The starting design was a 94-residue minibinder that laid two helices and an N-terminal loop against a fibronectin type-III domain of interleukin-12 receptor subunit beta-1.

Target sequence: TPHHVSVKNHSLDSVSVDWAPSLLSTCPGVLKEYVVRCRDEDSKQVSEHPVQPTETQVTLSGLRAGVAYTVQVRADTAWLRGVWSQPQRFSIEVQ

Starting binder sequence: SNNLALAKGGVLSDEQAEALMDELIEIILNNLDEMTPEEALTAFEEIAIPIILSLLKQIKDPKLRAKQDKMNRRHARKGKKKLKKIIAEIEAAQ

In silico complex, binder last:
Amino acid sequence: TPHHVSVKNHSLDSVSVDWAPSLLSTCPGVLKEYVVRCRDEDSKQVSEHPVQPTETQVTLSGLRAGVAYTVQVRADTAWLRGVWSQPQRFSIEVQ
Amino acid sequence: SNNLALAKGGVLSDEQAEALMDELIEIILNNLDEMTPEEALTAFEEIAIPIILSLLKQIKDPKLRAKQDKMNRRHARKGKKKLKKIIAEIEAAQ
């Protein structure tokens, strides 16, 4: 399970999400990918963003200022889906 | 920062080896609704093997490889016992 999921401002409509890598990433051929899930808490729309197993960061774009979002990260193996991280809530400040 | 830089080259501390097997336990438990208890324990063993081999392949020094192999296998055995106990507790609560 990815730990220490962190969200940082990137631009007026985007954030950078990073996490501490799974120890499975040290095992070539075992970690298949990370999946980042972002939920818009107003519209309830969910987006999922696959990320290469060698990466621990993704930029989420097209976000609306003043809207609450929840983000989670999962580390998938070649055999089984991983466990979603603790959810992190964030919003982009309205300017 | 990336804490896995300390795990580079397949060498793990005792704590990292335990954490790796605990992560496998969490993955198995997350998929438990699709498995019998026997299937879950078998899946743990079958996935732990490629994990251990993948780490060992990265270690060139035969003495260090043998030491790491022993550590990883010990934690896999402990992890399987831990998983078995957790499954038994889940079954007892039903």

The binder covered two stretches of the target, P21 to V30 and W79 to V83. From its first helix, L20 rested on target L23 and L24 and I27 on target L80, while E23, E26, N30 and N31 supplied hydrogen bonds. From its second helix, I47 and P50 met target W79, and I51, S54, L55 and Q58 lined the target between L24 and V30. All structures and changes in binding described here were computed, and none was measured.

The first mutant carried N2H, A5L and G9N, at binder loop positions that had no lasting contact with the target. It was predicted to bind worse and was set aside. The new H2 and L5 only grazed target H4 and L23, respectively, and N9 found no partner. Binder E26 gained packing on target T1, but E23 drew away from target L24 and M35 from target L80, losses that may have outweighed the gains.

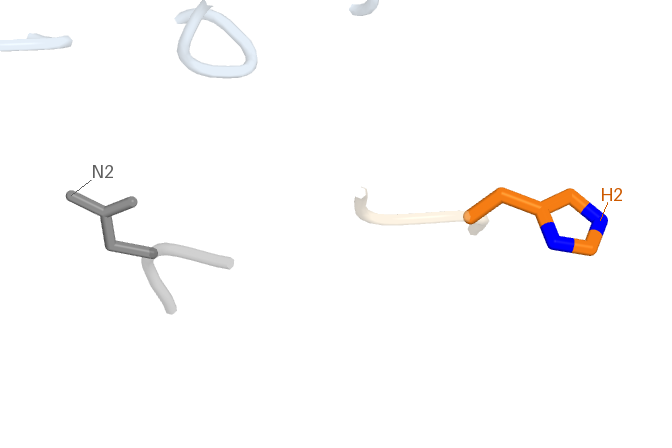
The N2H site, with the old binder laid onto the new pose and no target residue near enough to draw; close-ups show old side chains in gray, new ones in orange and target residues in blue. Dashes in these pictures mark polar contacts in a single prediction; the description keeps to bonds found in a majority of the models.

P50F replaced a proline in the second helix that lay against target W79. Predicted affinity was higher, and this became the best design so far. The phenylalanine kept that contact and also reached target G29 and V30, while binder Q58 settled against target P28. The ring plausibly helped by bridging the two stretches of the target, at least in this version of the binder.

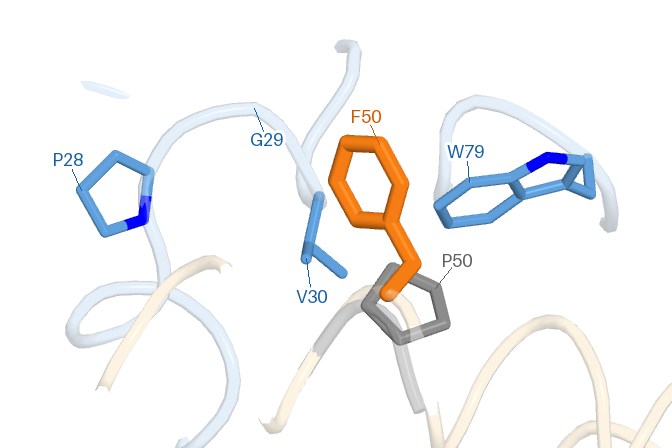
P50F beside target P28, G29, V30 and W79.

E23F and S54I made two polar residues hydrophobic. Binder E23 had hydrogen-bonded to target S22 and the T1 backbone and leaned on target L24; S54 had touched target C27 and P28, bonding to the latter's backbone. The mutant ranked far worse. It could not be placed reliably on the target, so its contacts were unknown. Lost hydrogen bonds or added bulk at either site could have been responsible.

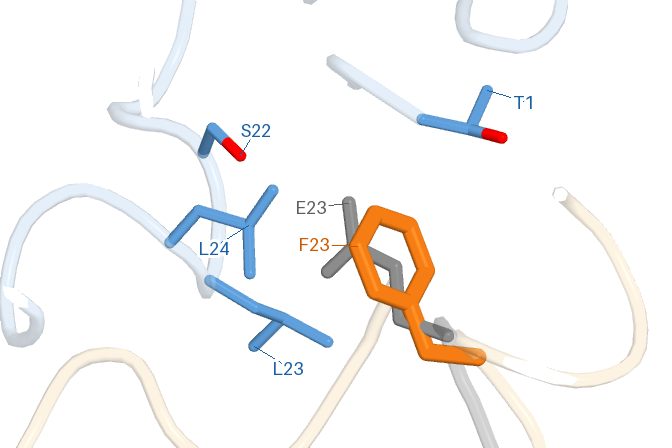
E23F with target T1, S22, L23 and L24.

F50R and I51A altered neighbours in the second helix, where F50 had covered target G29, V30 and W79 and I51 had touched target V30. Predicted affinity was essentially unchanged, and the pair was not kept. The arginine retained only target W79, the alanine met target C27, and the binder's own L24 came against target L24. Such repacking may have made up for the lost cover over target V30.

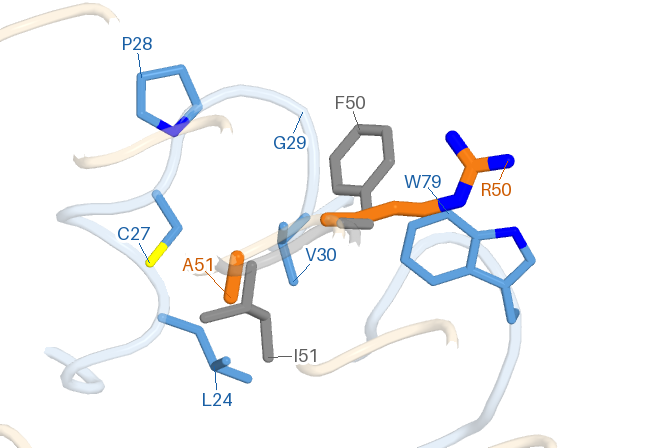
F50R and I51A among target L24, C27, P28, G29, V30 and W79.

A7P, I27V and E38A came together. Binder A7 had brushed target T26, I27 had rested on target L80, and E38 had no regular partner. This mutant ranked about level with the best design so far, which stayed in place. The valine still reached target L80, suggesting that a smaller branched side chain sufficed there. The proline lay against target L23 and T26, and the binder's N-terminal backbone bonded to target H3, but E23 lost its bond to target T1.

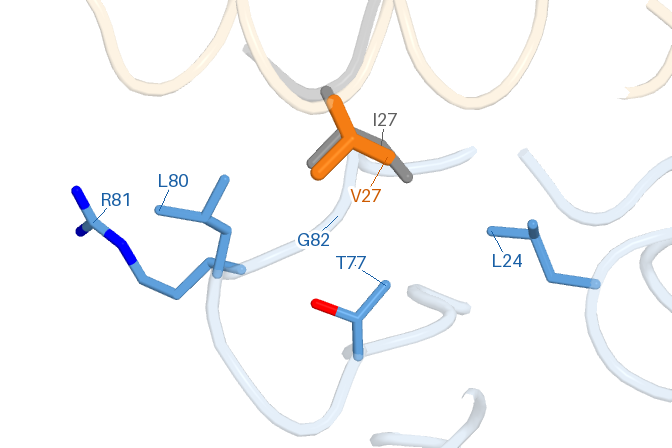
I27V near target L24, T77, L80, R81 and G82.

E38A appeared again with L4N and L6P. Of the original residues, only L4 had reached the target, lightly, at its P21, S22 and L23. The mutant was predicted to bind about equally well and was not carried forward. Binder P6 now sat on target P21, N4 skimmed target H4, and E34 formed a salt bridge with target R81. These additions were perhaps too peripheral to matter.

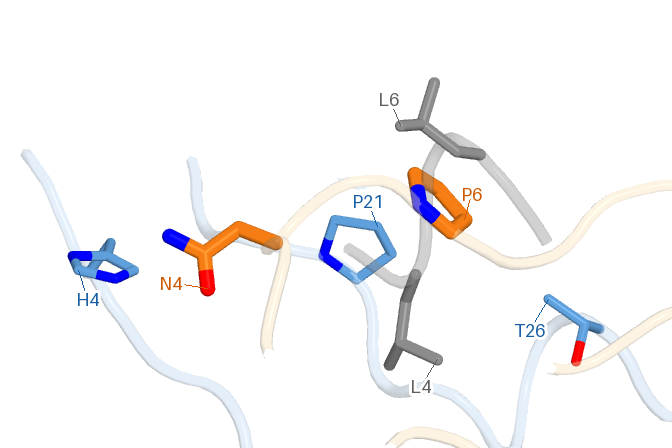
L6P and L4N with target H4, P21 and T26, the old binder laid onto the new pose.

E26L and I51M changed one residue in each helix: a glutamate hydrogen-bonded to target T1 and an isoleucine resting on target V30. The pair ranked better and joined P50F in the best design so far. The methionine spanned target C27 and V30, whereas the leucine only grazed target V83. Binder I27 reached target L24, and N30 and E34 gained polar contacts with target R81, although the hydrogen bonds to target S22 and P28 were lost. A longer, flexible side chain at binder position 51 may have fitted this nonpolar patch more closely, but neither mutation was tested alone.

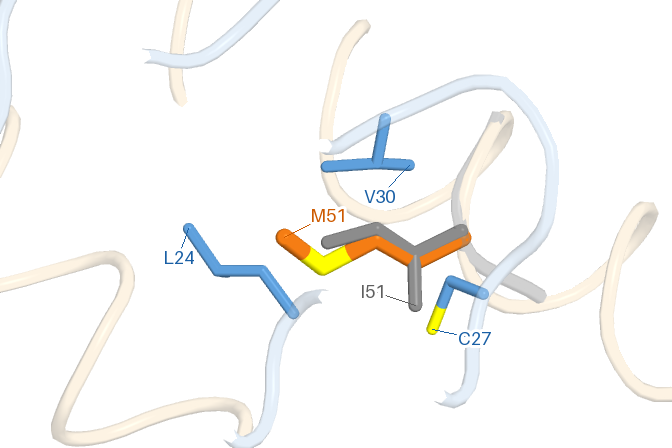
I51M facing target L24, C27 and V30.

The next mutant combined N2H, A43S and F50L. Binder N2 had lightly touched target H3, A43 had made no persistent contact, and F50 had lain across target G29, V30 and W79. The ranking hardly moved, and nothing was adopted. The leucine held only target W79, while H2 met target H4 and the binder loop traded contacts at L6 for contacts at L4. An aromatic ring at position 50 thus seemed dispensable in this setting.

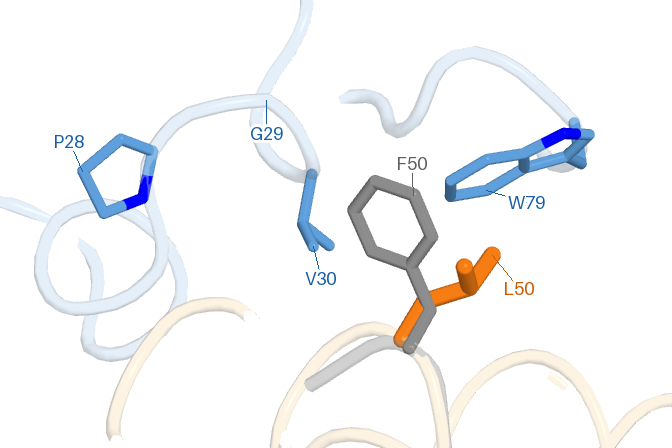
F50L beside target P28, G29, V30 and W79.

L26E, F50H and L53E put polar side chains in place of a leucine that skimmed target V83, the phenylalanine over target G29, V30 and W79, and a leucine with no stable partner. Predicted affinity stayed much the same, so the best design so far stood. The restored glutamate bonded to target T1 again, the histidine lay on target W79, and E53 remained free. Leucine at binder position 26 looked unnecessary, which pointed indirectly to I51M as the source of the earlier gain.

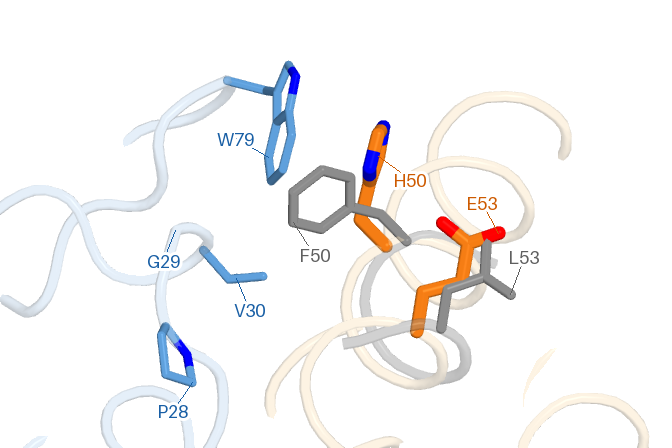
F50H and L53E with target P28, G29, V30 and W79.

N2Q and N30W replaced two asparagines. Binder N2 had just reached target H3, while N30 had hydrogen-bonded to the backbone of target R81 and G82 and touched target V83. Predicted affinity was lower. The tryptophan kept the contact with target V83 but neither bond, Q2 had no partner, and the salt bridge from E34 to target R81 disappeared. The likeliest cost was the loss of a small amide suited to exposed loop backbone, though N2Q could have contributed.

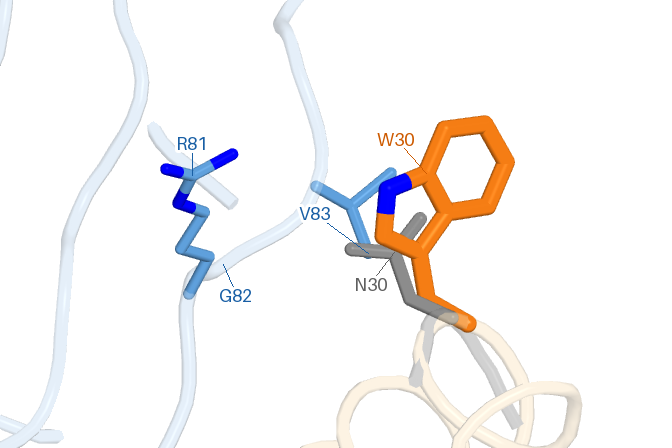
N30W next to target R81, G82 and V83.

N2S alone shortened the loop residue that had brushed target H3. The mutant was predicted to bind about as well as before and was not retained. Binder S1 and S2 formed backbone hydrogen bonds to target H3, while contacts with target T26, C27 and R81 were lost elsewhere. Bonds made by a presumably mobile chain end may have been worth little.

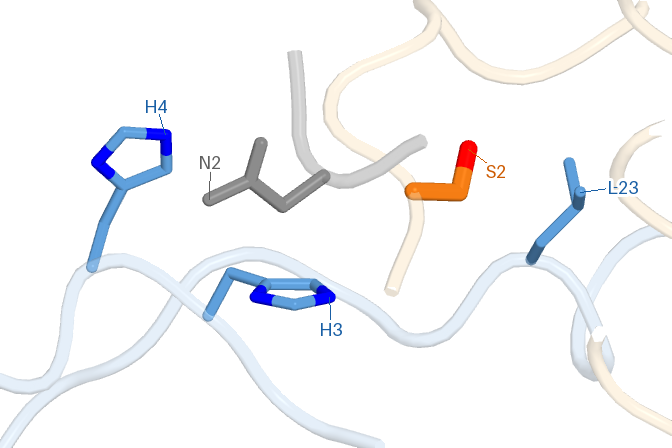
N2S with target H3, H4 and L23.

L20V and M51W shrank one side chain and enlarged another over the same patch: L20 had touched target L23 and C27, and M51 target C27 and V30. This mutant was predicted to bind far worse, and no dependable model of its complex emerged. Tryptophan may have been too large for a site that had accepted alanine, isoleucine and methionine, or valine too short to replace the leucine.

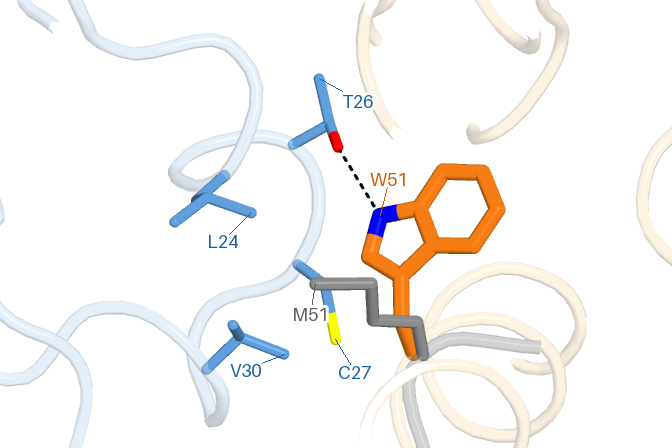
M51W with target L24, T26, C27 and V30.

L4A, A19Q and L20Y were introduced together. Binder L4 by then had no lasting contact, A19 had grazed target L23, and L20 had rested on target L23 and C27. The mutant ranked better and became the best design so far. The tyrosine preserved the leucine's packing and added hydrogen bonds to target T26 and the backbone of target L23, while contacts at binder positions 4 and 19 were unchanged. A ring tipped with a hydroxyl probably suited this partly polar surface, although the tyrosine's effect was not isolated.

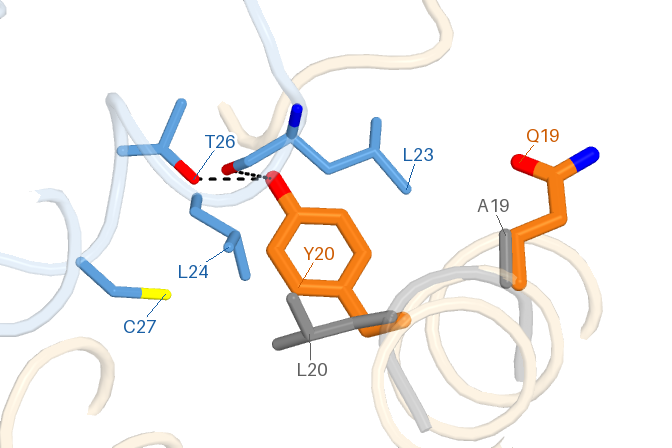
L20Y and A19Q near target L23, L24, T26 and C27.

F50Y, S54L and Q58T ran along one face of the second helix. There F50 had covered target G29, V30 and W79, S54 had touched target C27, and Q58 had bonded to the backbone of target T26. Predicted affinity was far lower, and the binder's placement was too uncertain to assign contacts. Both mutants with a larger hydrophobic residue at position 54 had now fared badly, suggesting little room beside target C27. Each carried other mutations, however, and here threonine may also have fallen short of the backbone that glutamine reached.

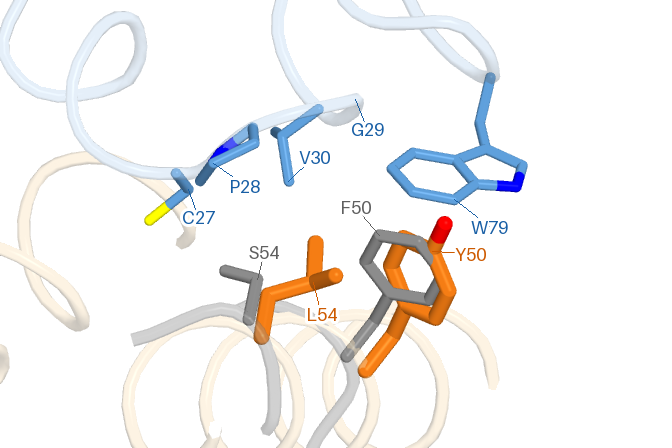
F50Y and S54L along target C27, P28, G29, V30 and W79.

F50P returned the original proline to the site over target G29, V30 and W79. It ranked about the same, and the phenylalanine stayed. The proline touched only target W79; binder I47 gained target L80, and M51 lost target C27. The ring's early advantage apparently depended on the rest of the binder, in a way the contacts did not fully explain.

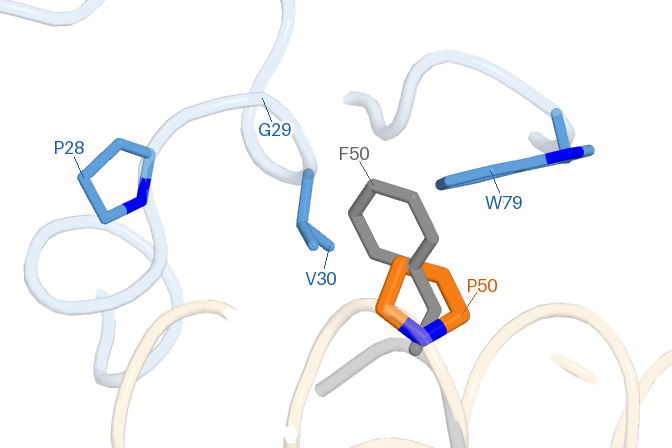
F50P beside target P28, G29, V30 and W79.

Q19A reversed another mutation, at a residue in faint contact with target L23. There was no clear change in predicted affinity, and the glutamine was retained. Alanine brushed the same target residue, and binder E23 regained target L24. A19Q therefore seemed to have added little, leaving L20Y as the most plausible source of the gain they had shared with L4A.

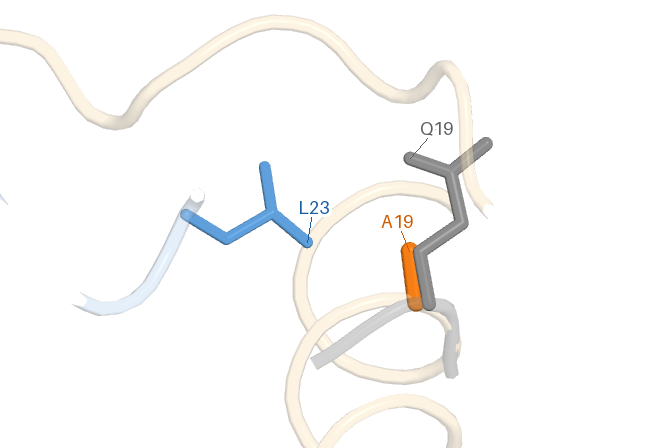
Q19A next to target L23.

I28W enlarged a first-helix residue that had only just reached target L80. The mutant ranked worse and was dropped. The tryptophan did lie against target L80, and binder E23 against target L24, but M51 lost its contact with target V30. Making room for the large ring may have shifted the binder at the expense of packing by the second helix.

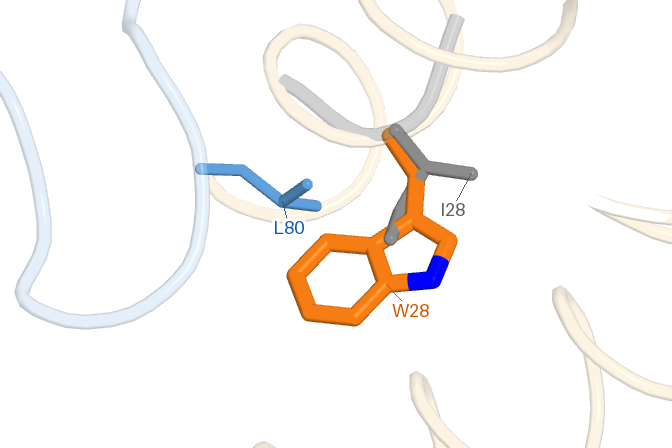
I28W next to target L80.

The best design overall carried L4A, A19Q, L20Y, E26L, P50F and I51M. It was predicted to bind far better than the starting design, and its interface was modelled with confidence.

Final binder sequence: SNNAALAKGGVLSDEQAEQYMDELILIILNNLDEMTPEEALTAFEEIAIFMILSLLKQIKDPKLRAKQDKMNRRHARKGKKKLKKIIAEIEAAQ

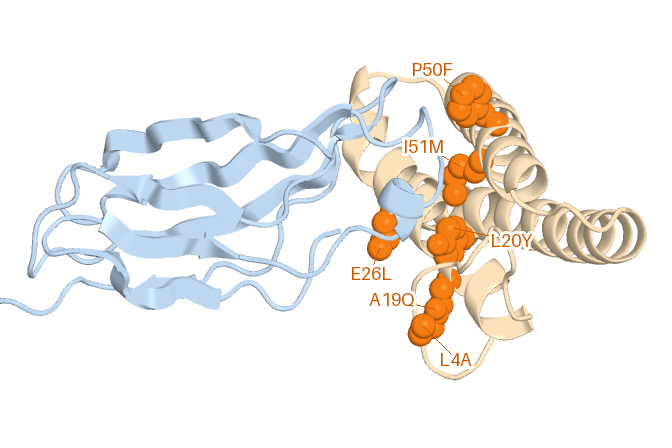
The final complex, with the target in pale blue, the binder in pale orange and side chains that differ from the start as orange spheres.

Taken together, the predictions favored close nonpolar packing edged with hydrogen bonds to the target's backbone. Over target L23 to V30, the preferred binder had a tyrosine at position 20 that could both pack and bond, a flexible methionine at 51, a small serine at 54, and L55 and Q58 alongside. Over target W79 to V83, it had aliphatic residues at 27 and 47 and backbone-binding asparagines at 30 and 31, while binder E23 held target T1. Binder position 50 met target W79 with side chains of many kinds, and phenylalanine showed an advantage only in the starting design.

New contacts from the binder's N-terminal loop brought no evident predicted benefit. The predictions disfavored tryptophan at binder position 28 and, less certainly because these mutations came in combination, valine at 20, tryptophan at 51, and bulky hydrophobic replacements for the polar residues at 23, 30 and 54.